# Mutations in a minibinder against the Foxborovirus minor tail protein

The target is the minor tail protein of Foxborovirus.

Target sequence: MMYQETTVFYHSKAQEPRAHPSWHVQYPTGSAPLVPRVGDHVESSGLRPVLKVSWSMHVNRPGRTLINVELGAPE

Starting binder sequence: SDLFEAFAPGGKGDGSVAIEMDPDEEKVEKKLRAALKKNPKIVRVQNPVPPRMTTEEINELAARQVRMLLRILKKVLKPGQEVDWFVNIIQIT

Predicted structure:
């Protein structure tokens, strides 16, 4: 299986009072991306739980996968 | 990038419509015909999945859903109509 070019975006949940700046990691075609699961923790201006992960593929511009990771409040 | 903004939460008023994926292709087509009447700029087809699903399983599922959507779009999209189509596979809880 060949992995498409993948970008993993990290952003705060809506209305988070301790929001962090959004950031991303890009993986070239053929690389397996490192994707956290719901319940994992990610360091982003404090250690934060992963609340939601979504995989998005553009139907009419194929060849890329976008992954959105929603983080919660810092613990 | 502009693709990140299309997928980000809180895209209110951006001309987007979301529908839920269904294993019955006919039901997805019906939902897409209804969504297209709203003249959206973006259509997001959402599929919540269990958290145990692996990255490889998600990629395979996404590929099947893209193929289904391409079949439907050939039937329902007007010539020259430009709409951005996304498959969203969502792991939550």
């Amino acid at each position: 299986m060949m992995y498409q070019e993948t970008t993993v975006f990290y952003h705060s949940k809506a209305q988070e009072p301790r929001a962090h700046p959004s950031w991303h990691v890009q993986y070239p075609t053929g690389s397996a991306p490192l994707v956290p699961r719901v319940g994992d923790h990610v360091e982003s201006s404090g250690l934060r739980p992963v609340l939601k992960v979504s995989w998005s593929m553009h139907v009419n511009r194929p060849g890329r996968t976008l992954i959105n990771v929603e983080l919660g409040a810092p613990e | 990038s502009d693709l990140f903004e299309a997928f980000a939460p809180g895209g209110k008023g951006d001309g987007s419509v979301a529908i839920e994926m269904d294993p019955d292709e006919e039901k997805v087509e019906k939902k897409l015909r209804a969504a297209l009447k709203k003249n959206p700029k973006i259509v997001r087809v959402q599929n919540p999945v269990p958290p145990r699903m692996t990255t490889e399983e998600i990629n395979e599922l996404a590929a099947r859903q893209v193929r289904m959507l391409l079949r439907i779009l050939k039937k329902v999209l007007k010539p020259g109509q430009e709409v951005d189509w996304f498959v969203n596979i969502i792991q939550i809880t």

All structures and effects on binding described here are computed predictions, not measurements.

## W85V

Binder Trp85, in strand 3, rests against target Val59, and its backbone hydrogen-bonds to target Val59 and Asn60. With valine in its place, predicted binding is greatly improved, and this variant becomes the running best. Val85 keeps those contacts, while binder Val87 now reaches target Met57 and Val59, and binder Leu70 reaches Asn60. The smaller, strand-favoring side chain probably lets its neighbors settle closer to the target.

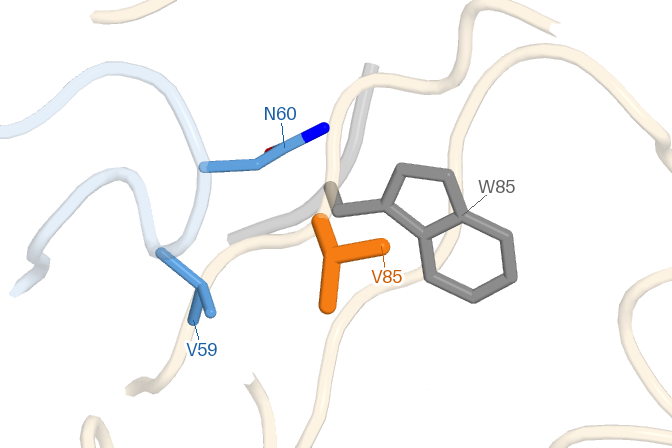
W85V beside target Val59 and Asn60, with the old side chain in gray, the new one in orange and target residues in blue. The close-ups each come from a single predicted structure, whose polar contacts are dashed; only those that persist from model to model count as bonds in the text.

## M53H and V83Y

Both mutations lie in binder loops, where Met53 has no consistent target contact and Val83 hydrogen-bonds through its backbone to target Asn60. Predicted binding is essentially unchanged, and the running best stays. His53 only grazes target Arg37, and Tyr83 preserves the backbone bond, which may explain why the pair is tolerated.

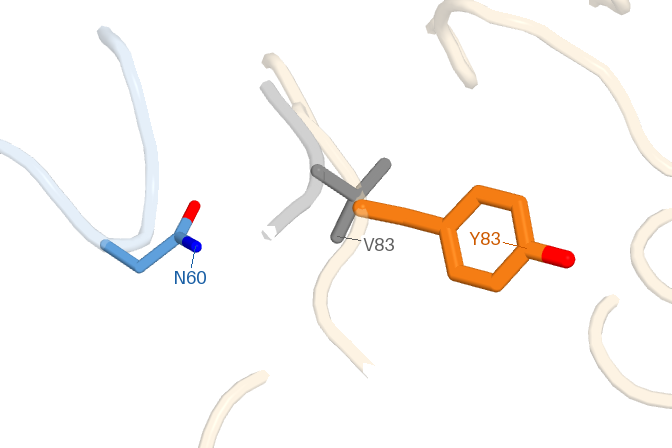
V83Y with target Asn60.

## L70F and F86M

Binder Leu70, in helix 3, contacts target Val59 and Asn60, while binder Phe86, in strand 3, lies against target His58. Predicted affinity falls sharply when both are mutated, and the pair is dropped. Met86 still meets His58, but Phe70 retains only Val59, and binder Phe7 shifts from target Ser56 and Leu66 to Phe9. The fit appears disturbed, although this variant alone cannot assign the loss to either mutation.

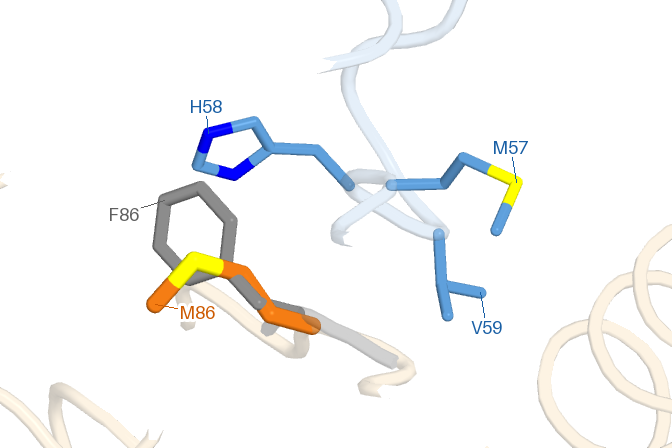
F86M with target Met57, His58 and Val59.

## A8R and V87E

Binder Ala8, in a loop, lightly brushes target Asn68. Binder Val87, in strand 3, pairs its backbone with target Met57 and nestles against Met57 and Val59. The double mutation is predicted to weaken binding severely and is not kept. No reliable bound arrangement emerges. A charged glutamate among hydrophobic side chains is a plausible cause, but Arg8 may contribute.

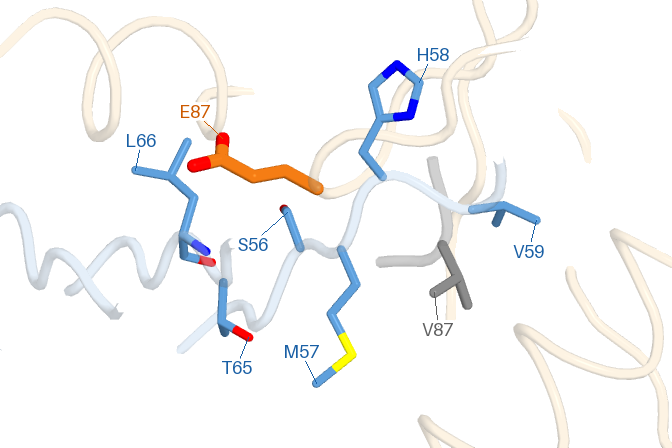
V87E, superimposed on the running best's pose, with target Ser56, Met57, His58, Val59, Thr65 and Leu66.

## V85F

Binder Val85 sits against target Val59, with its backbone bonded to Val59 and Asn60. Computed binding goes down with phenylalanine, so valine stays. Phe85 keeps the bonds and touches both target residues, but binder Leu70 loses Asn60 and binder Val87 loses its packing with Met57. As with tryptophan, a bulky ring seems to hold these neighbors away from the target.

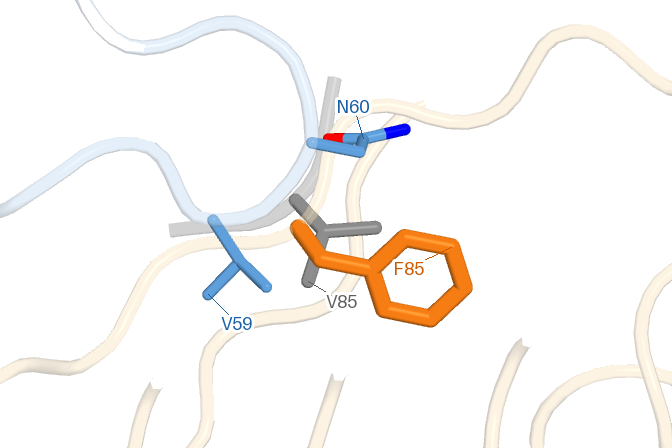
V85F with target Val59 and Asn60.

## N88P

Binder Asn88, midway along strand 3, hydrogen-bonds to target Ser56. Proline here is predicted to be very harmful and is rejected. The binder can no longer be placed on the target with confidence. Proline lacks a backbone NH and fits poorly within a sheet, so it probably distorts the strand that pairs with the target.

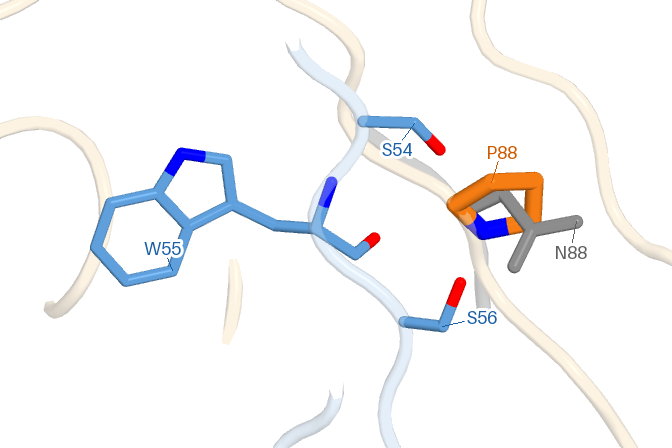
N88P, overlaid on the running best's pose, with target Ser54, Trp55 and Ser56.

## R52F

Binder Arg52, in a loop, makes only glancing contact with target Arg37, Val38 and Asp40. Phenylalanine leaves predicted affinity about level, and the running best is retained. Phe52 finds no lasting partner on the target, suggesting that this position contributes little.

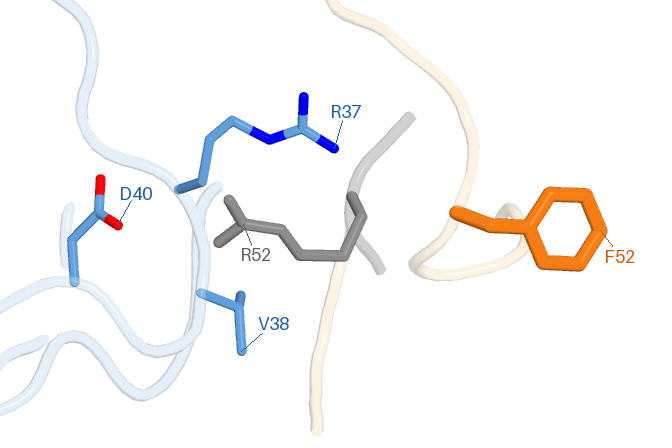
R52F with target Arg37, Val38 and Asp40.

## V87L

Binder Val87 shares backbone hydrogen bonding with target Met57 and lies against Met57 and Val59. Leucine is predicted to strengthen binding, and it joins W85V in the running best. Leu87 keeps both the bonding and the packing with Met57, while it and binder Val66 draw back from Val59. The longer side chain may fit better beside Met57, but the contacts do not clearly explain the gain.

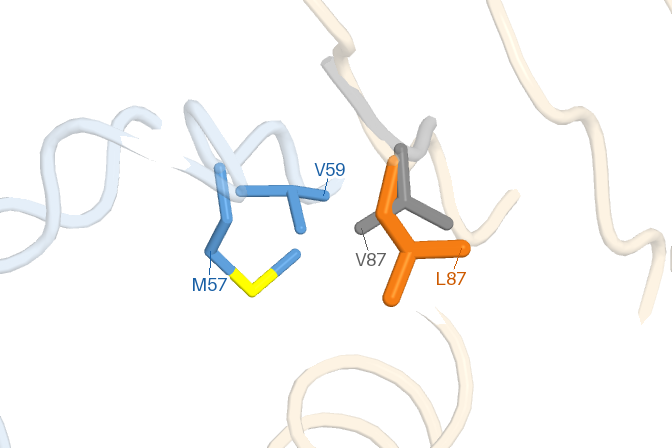
V87L with target Met57 and Val59.

## N59R

Binder Asn59, in helix 3, touches target Tyr3. The mutation to arginine is predicted to be harmless but brings no clear benefit, and it is not carried forward. Arg59 reaches target Trp55 as well as Tyr3. The cost of ordering a long, flexible side chain may offset the added contact.

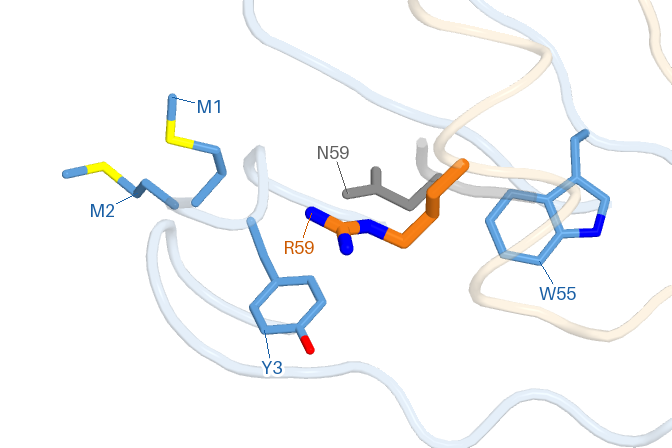
N59R with target Met1, Met2, Tyr3 and Trp55.

## L87S

Binder Leu87 engages target Met57 through both backbone bonding and packing. With serine, predicted binding is greatly reduced, and leucine remains. The complex has no dependable modelled structure. Together with the valine, leucine and glutamate variants, this suggests that position 87 needs a hydrophobic side chain.

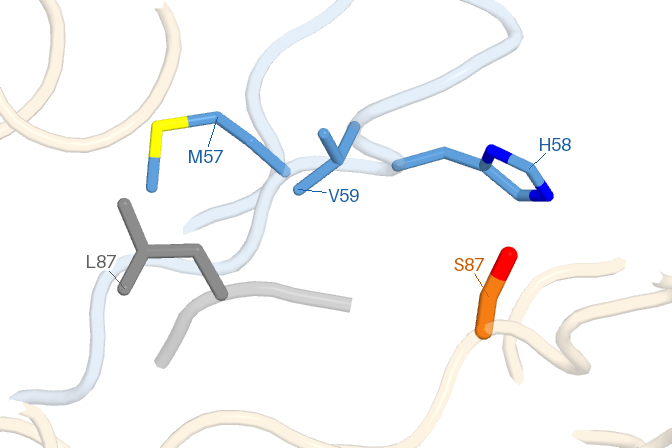
L87S, placed on the running best's pose, with target Met57, His58 and Val59.

## F86M

Binder Phe86, which leans on target His58, now changes to methionine on its own. Computed binding stays about the same, and phenylalanine is retained. Met86 extends across target Ser56, Met57 and His58, apparently an adequate substitute for the ring. This points to L70F as the likelier cause of the earlier paired loss, although that variant lacked V87L.

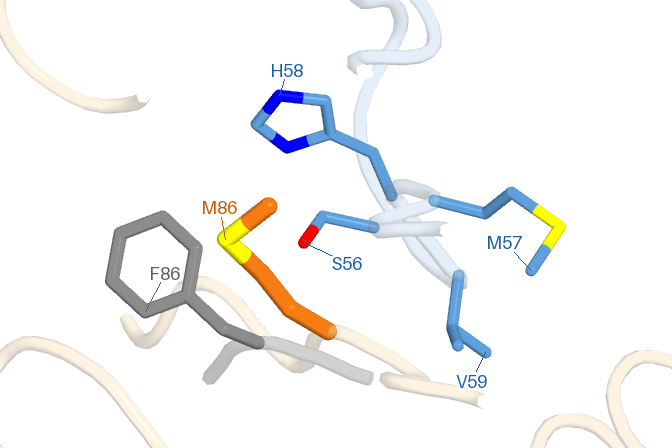
F86M with target Ser56, Met57, His58 and Val59.

## A62F

Binder Ala62, in helix 3, abuts target Met57. Predicted affinity falls steeply with phenylalanine, and the variant is discarded. Phe62 contacts target Trp55, Ser56 and Met57, but binder Leu87 loses its packing with Met57 and binder Thr55 loses Trp55. The ring probably acts as a wedge where there is room only for a small residue.

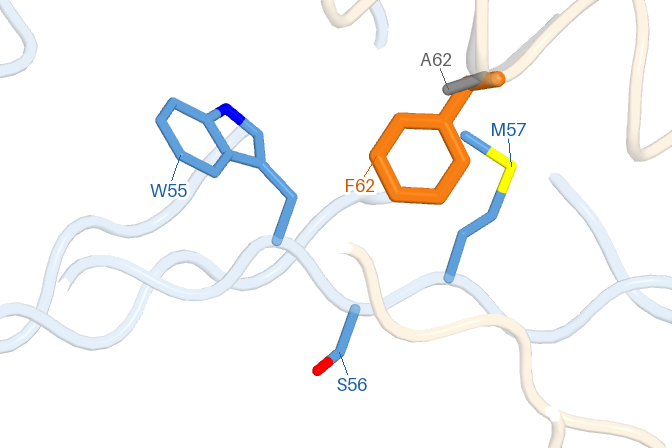
A62F with target Trp55, Ser56 and Met57.

## I58D and V66F

In binder helix 3, Ile58 rests on target Trp55 and Val66 just reaches target Val59. Together these mutations are predicted to be strongly harmful, and neither is kept. The binder's placement becomes uncertain. Aspartate may spoil the hydrophobic contact with Trp55, and phenylalanine may crowd Val59, but their effects cannot be separated.

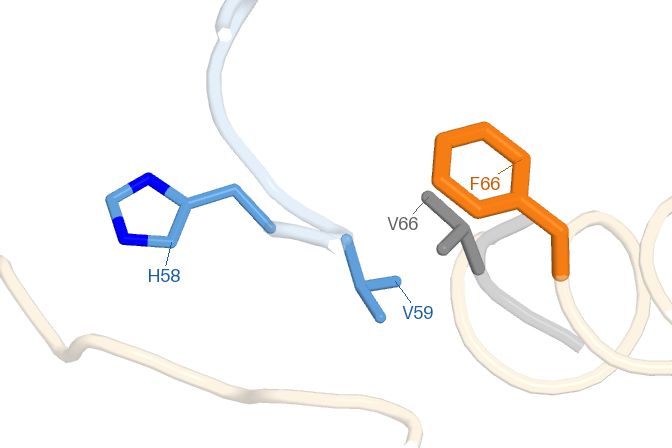
V66F with target His58 and Val59.

## I89Q

Binder Ile89, in strand 3, pairs its backbone with that of target Trp55. Glutamine is predicted to weaken binding, leaving the running best in place. Gln89 preserves the pairing and adds packing against Trp55, so the contacts do not account for the decline. Isoleucine's hydrophobicity and preference for strands may help support the binder's fold.

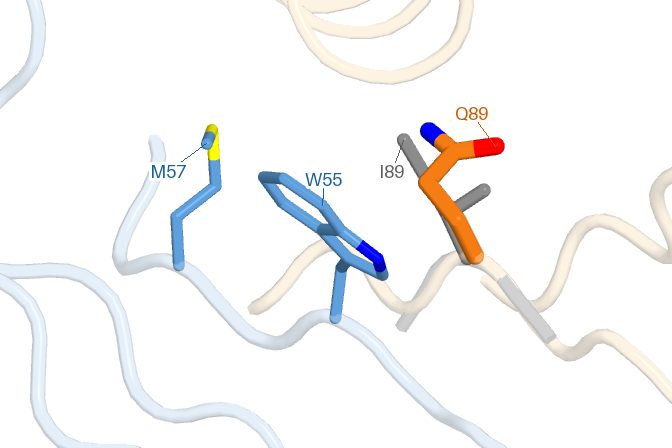
I89Q with target Trp55 and Met57.

## L70V

Binder Leu70 extends from helix 3 to target Val59 and Asn60. When it is shortened to valine, computed binding goes down, and the mutation is set aside. Val70 only skims Val59 and no longer meets Asn60. Valine appears too short to span the gap.

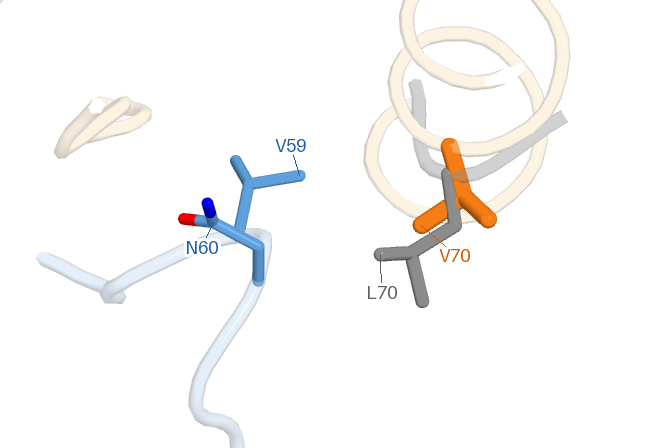
L70V with target Val59 and Asn60.

## I90Y

Binder Ile90, in strand 3, lies alongside target Lys52. Predicted binding is effectively unchanged by tyrosine, and isoleucine stays. Tyr90 contacts target Ser54 instead, apparently trading one contact for another of similar value.

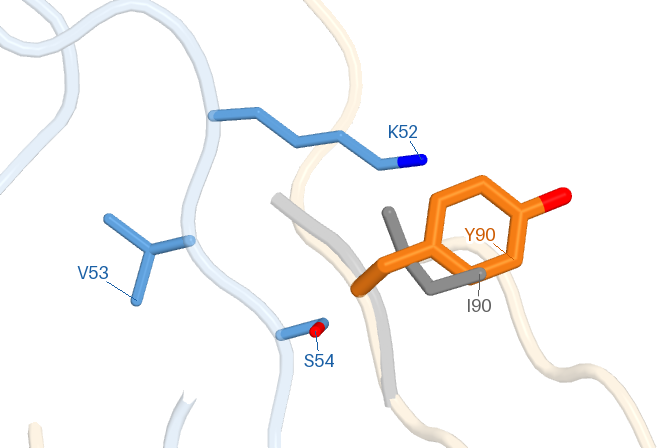
I90Y with target Lys52, Val53 and Ser54.

## V83S

Binder Val83, just before strand 3, hydrogen-bonds through its backbone to target Asn60. Serine causes a large fall in predicted affinity and is not adopted. Ser83 loses the bond and only brushes target Arg61, while binder Ile90, far along the strand, loses target Lys52. Since tyrosine is tolerated here alongside M53H, a side chain with some nonpolar bulk may be needed to position the strand.

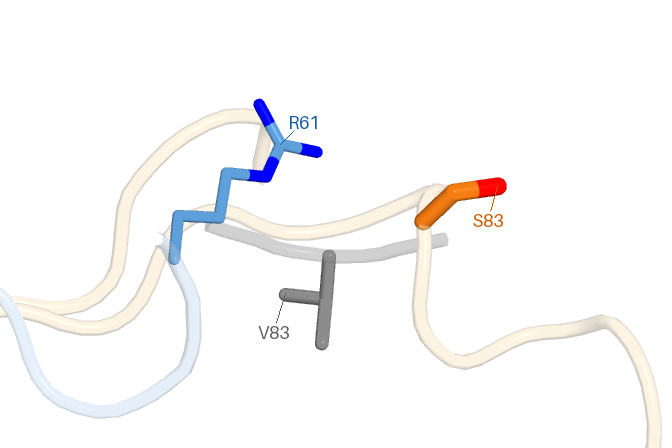
V83S with target Arg61, with the previous binder superimposed on the new pose.

## Q91R

Binder Gln91, at the end of strand 3, pairs its backbone with target Val53. Predicted binding is reduced with arginine, so glutamine is kept. Arg91 maintains the pairing, hydrogen-bonds to the backbone of target Pro36 and contacts target Arg37 and Trp55. Its positive charge lies close to that of Arg37, and repulsion probably outweighs the new interactions.

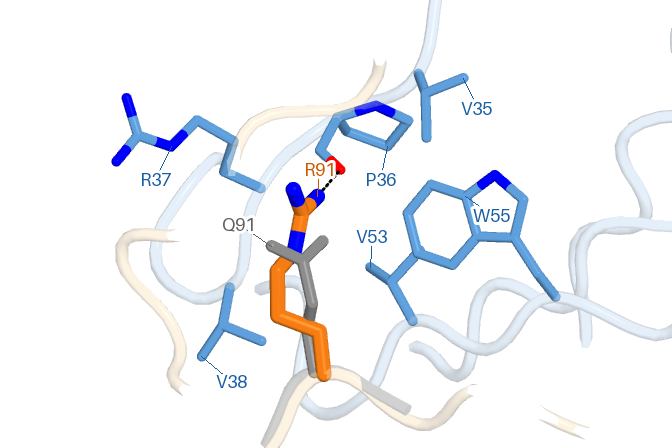
Q91R with target Val35, Pro36, Arg37, Val38, Val53 and Trp55.

## A62G and T93N

Binder Ala62 contacts target Met57, and the binder's C-terminal Thr93 grazes target Val38 and Leu51. Predicted affinity rises with the two mutations, and both enter the running best. Asn93 settles against Val38, and binder Val66 regains target Val59. Gly62 scarcely meets Met57, and binder Leu87 loses its packing there. Glycine may let helix 3 sit closer, or Asn93 may secure the terminus, but neither effect is isolated.

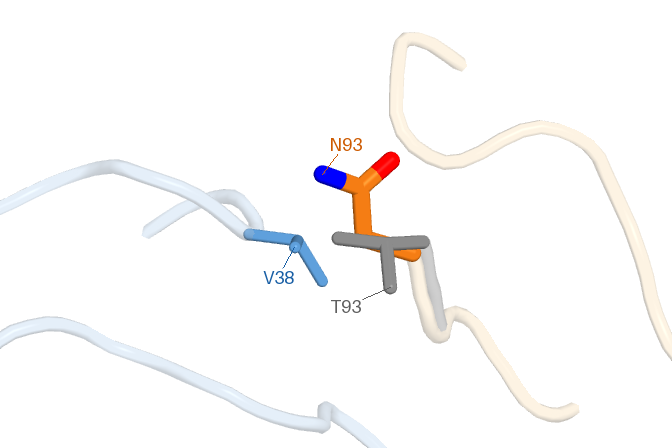
T93N with target Val38.

## The design with A62G, W85V, V87L and T93N

The overall best design carries these four mutations. Its predicted binding is greatly improved over the start, and its interface is modelled with confidence.

Final binder sequence: SDLFEAFAPGGKGDGSVAIEMDPDEEKVEKKLRAALKKNPKIVRVQNPVPPRMTTEEINELGARQVRMLLRILKKVLKPGQEVDVFLNIIQIN

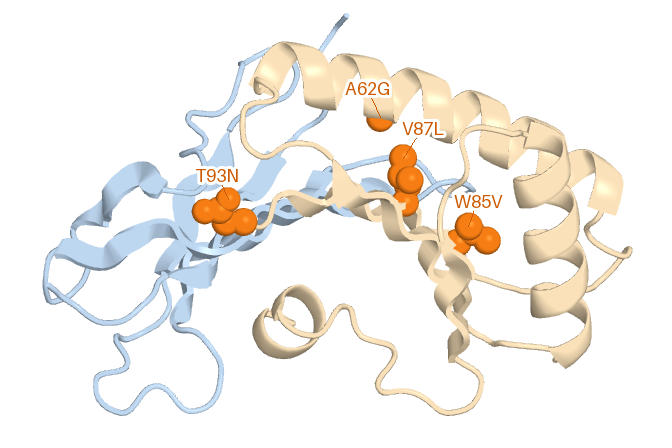
The whole final complex, with the target in pale blue, the binder in pale orange and side chains that differ from the start as orange spheres.

## What the predictions favor

The predictions favor a binder strand that extends the target's sheet. Binder positions 85, 87, 89 and 91 pair their backbones with target Val59, Met57, Trp55 and Val53, respectively. The preferred side chains are compact valine at 85, hydrophobic leucine at 87, isoleucine at 89 and neutral glutamine at 91. Polar contacts support this pairing: binder Asn88 bonds to target Ser56, binder Asp84 bonds to target His58 and forms a salt bridge with Arg61, and the backbone of binder Val83 bonds to target Asn60.

Binder helix 3 covers target Trp55, Met57 and Val59. It fares best with a small residue at 62 and leucine at 70, with the aliphatic Ile58 and Val66 left in place. Binder positions 52, 53, 59, 86 and 90 tolerate the substitutions tried.

The predictions disfavor aromatic bulk at binder positions 62 and 85 and probably 70, a shortened side chain at 70, serine at 83, polar replacements at 87 and 89, proline within the pairing strand, and positive charge at 91 beside target Arg37.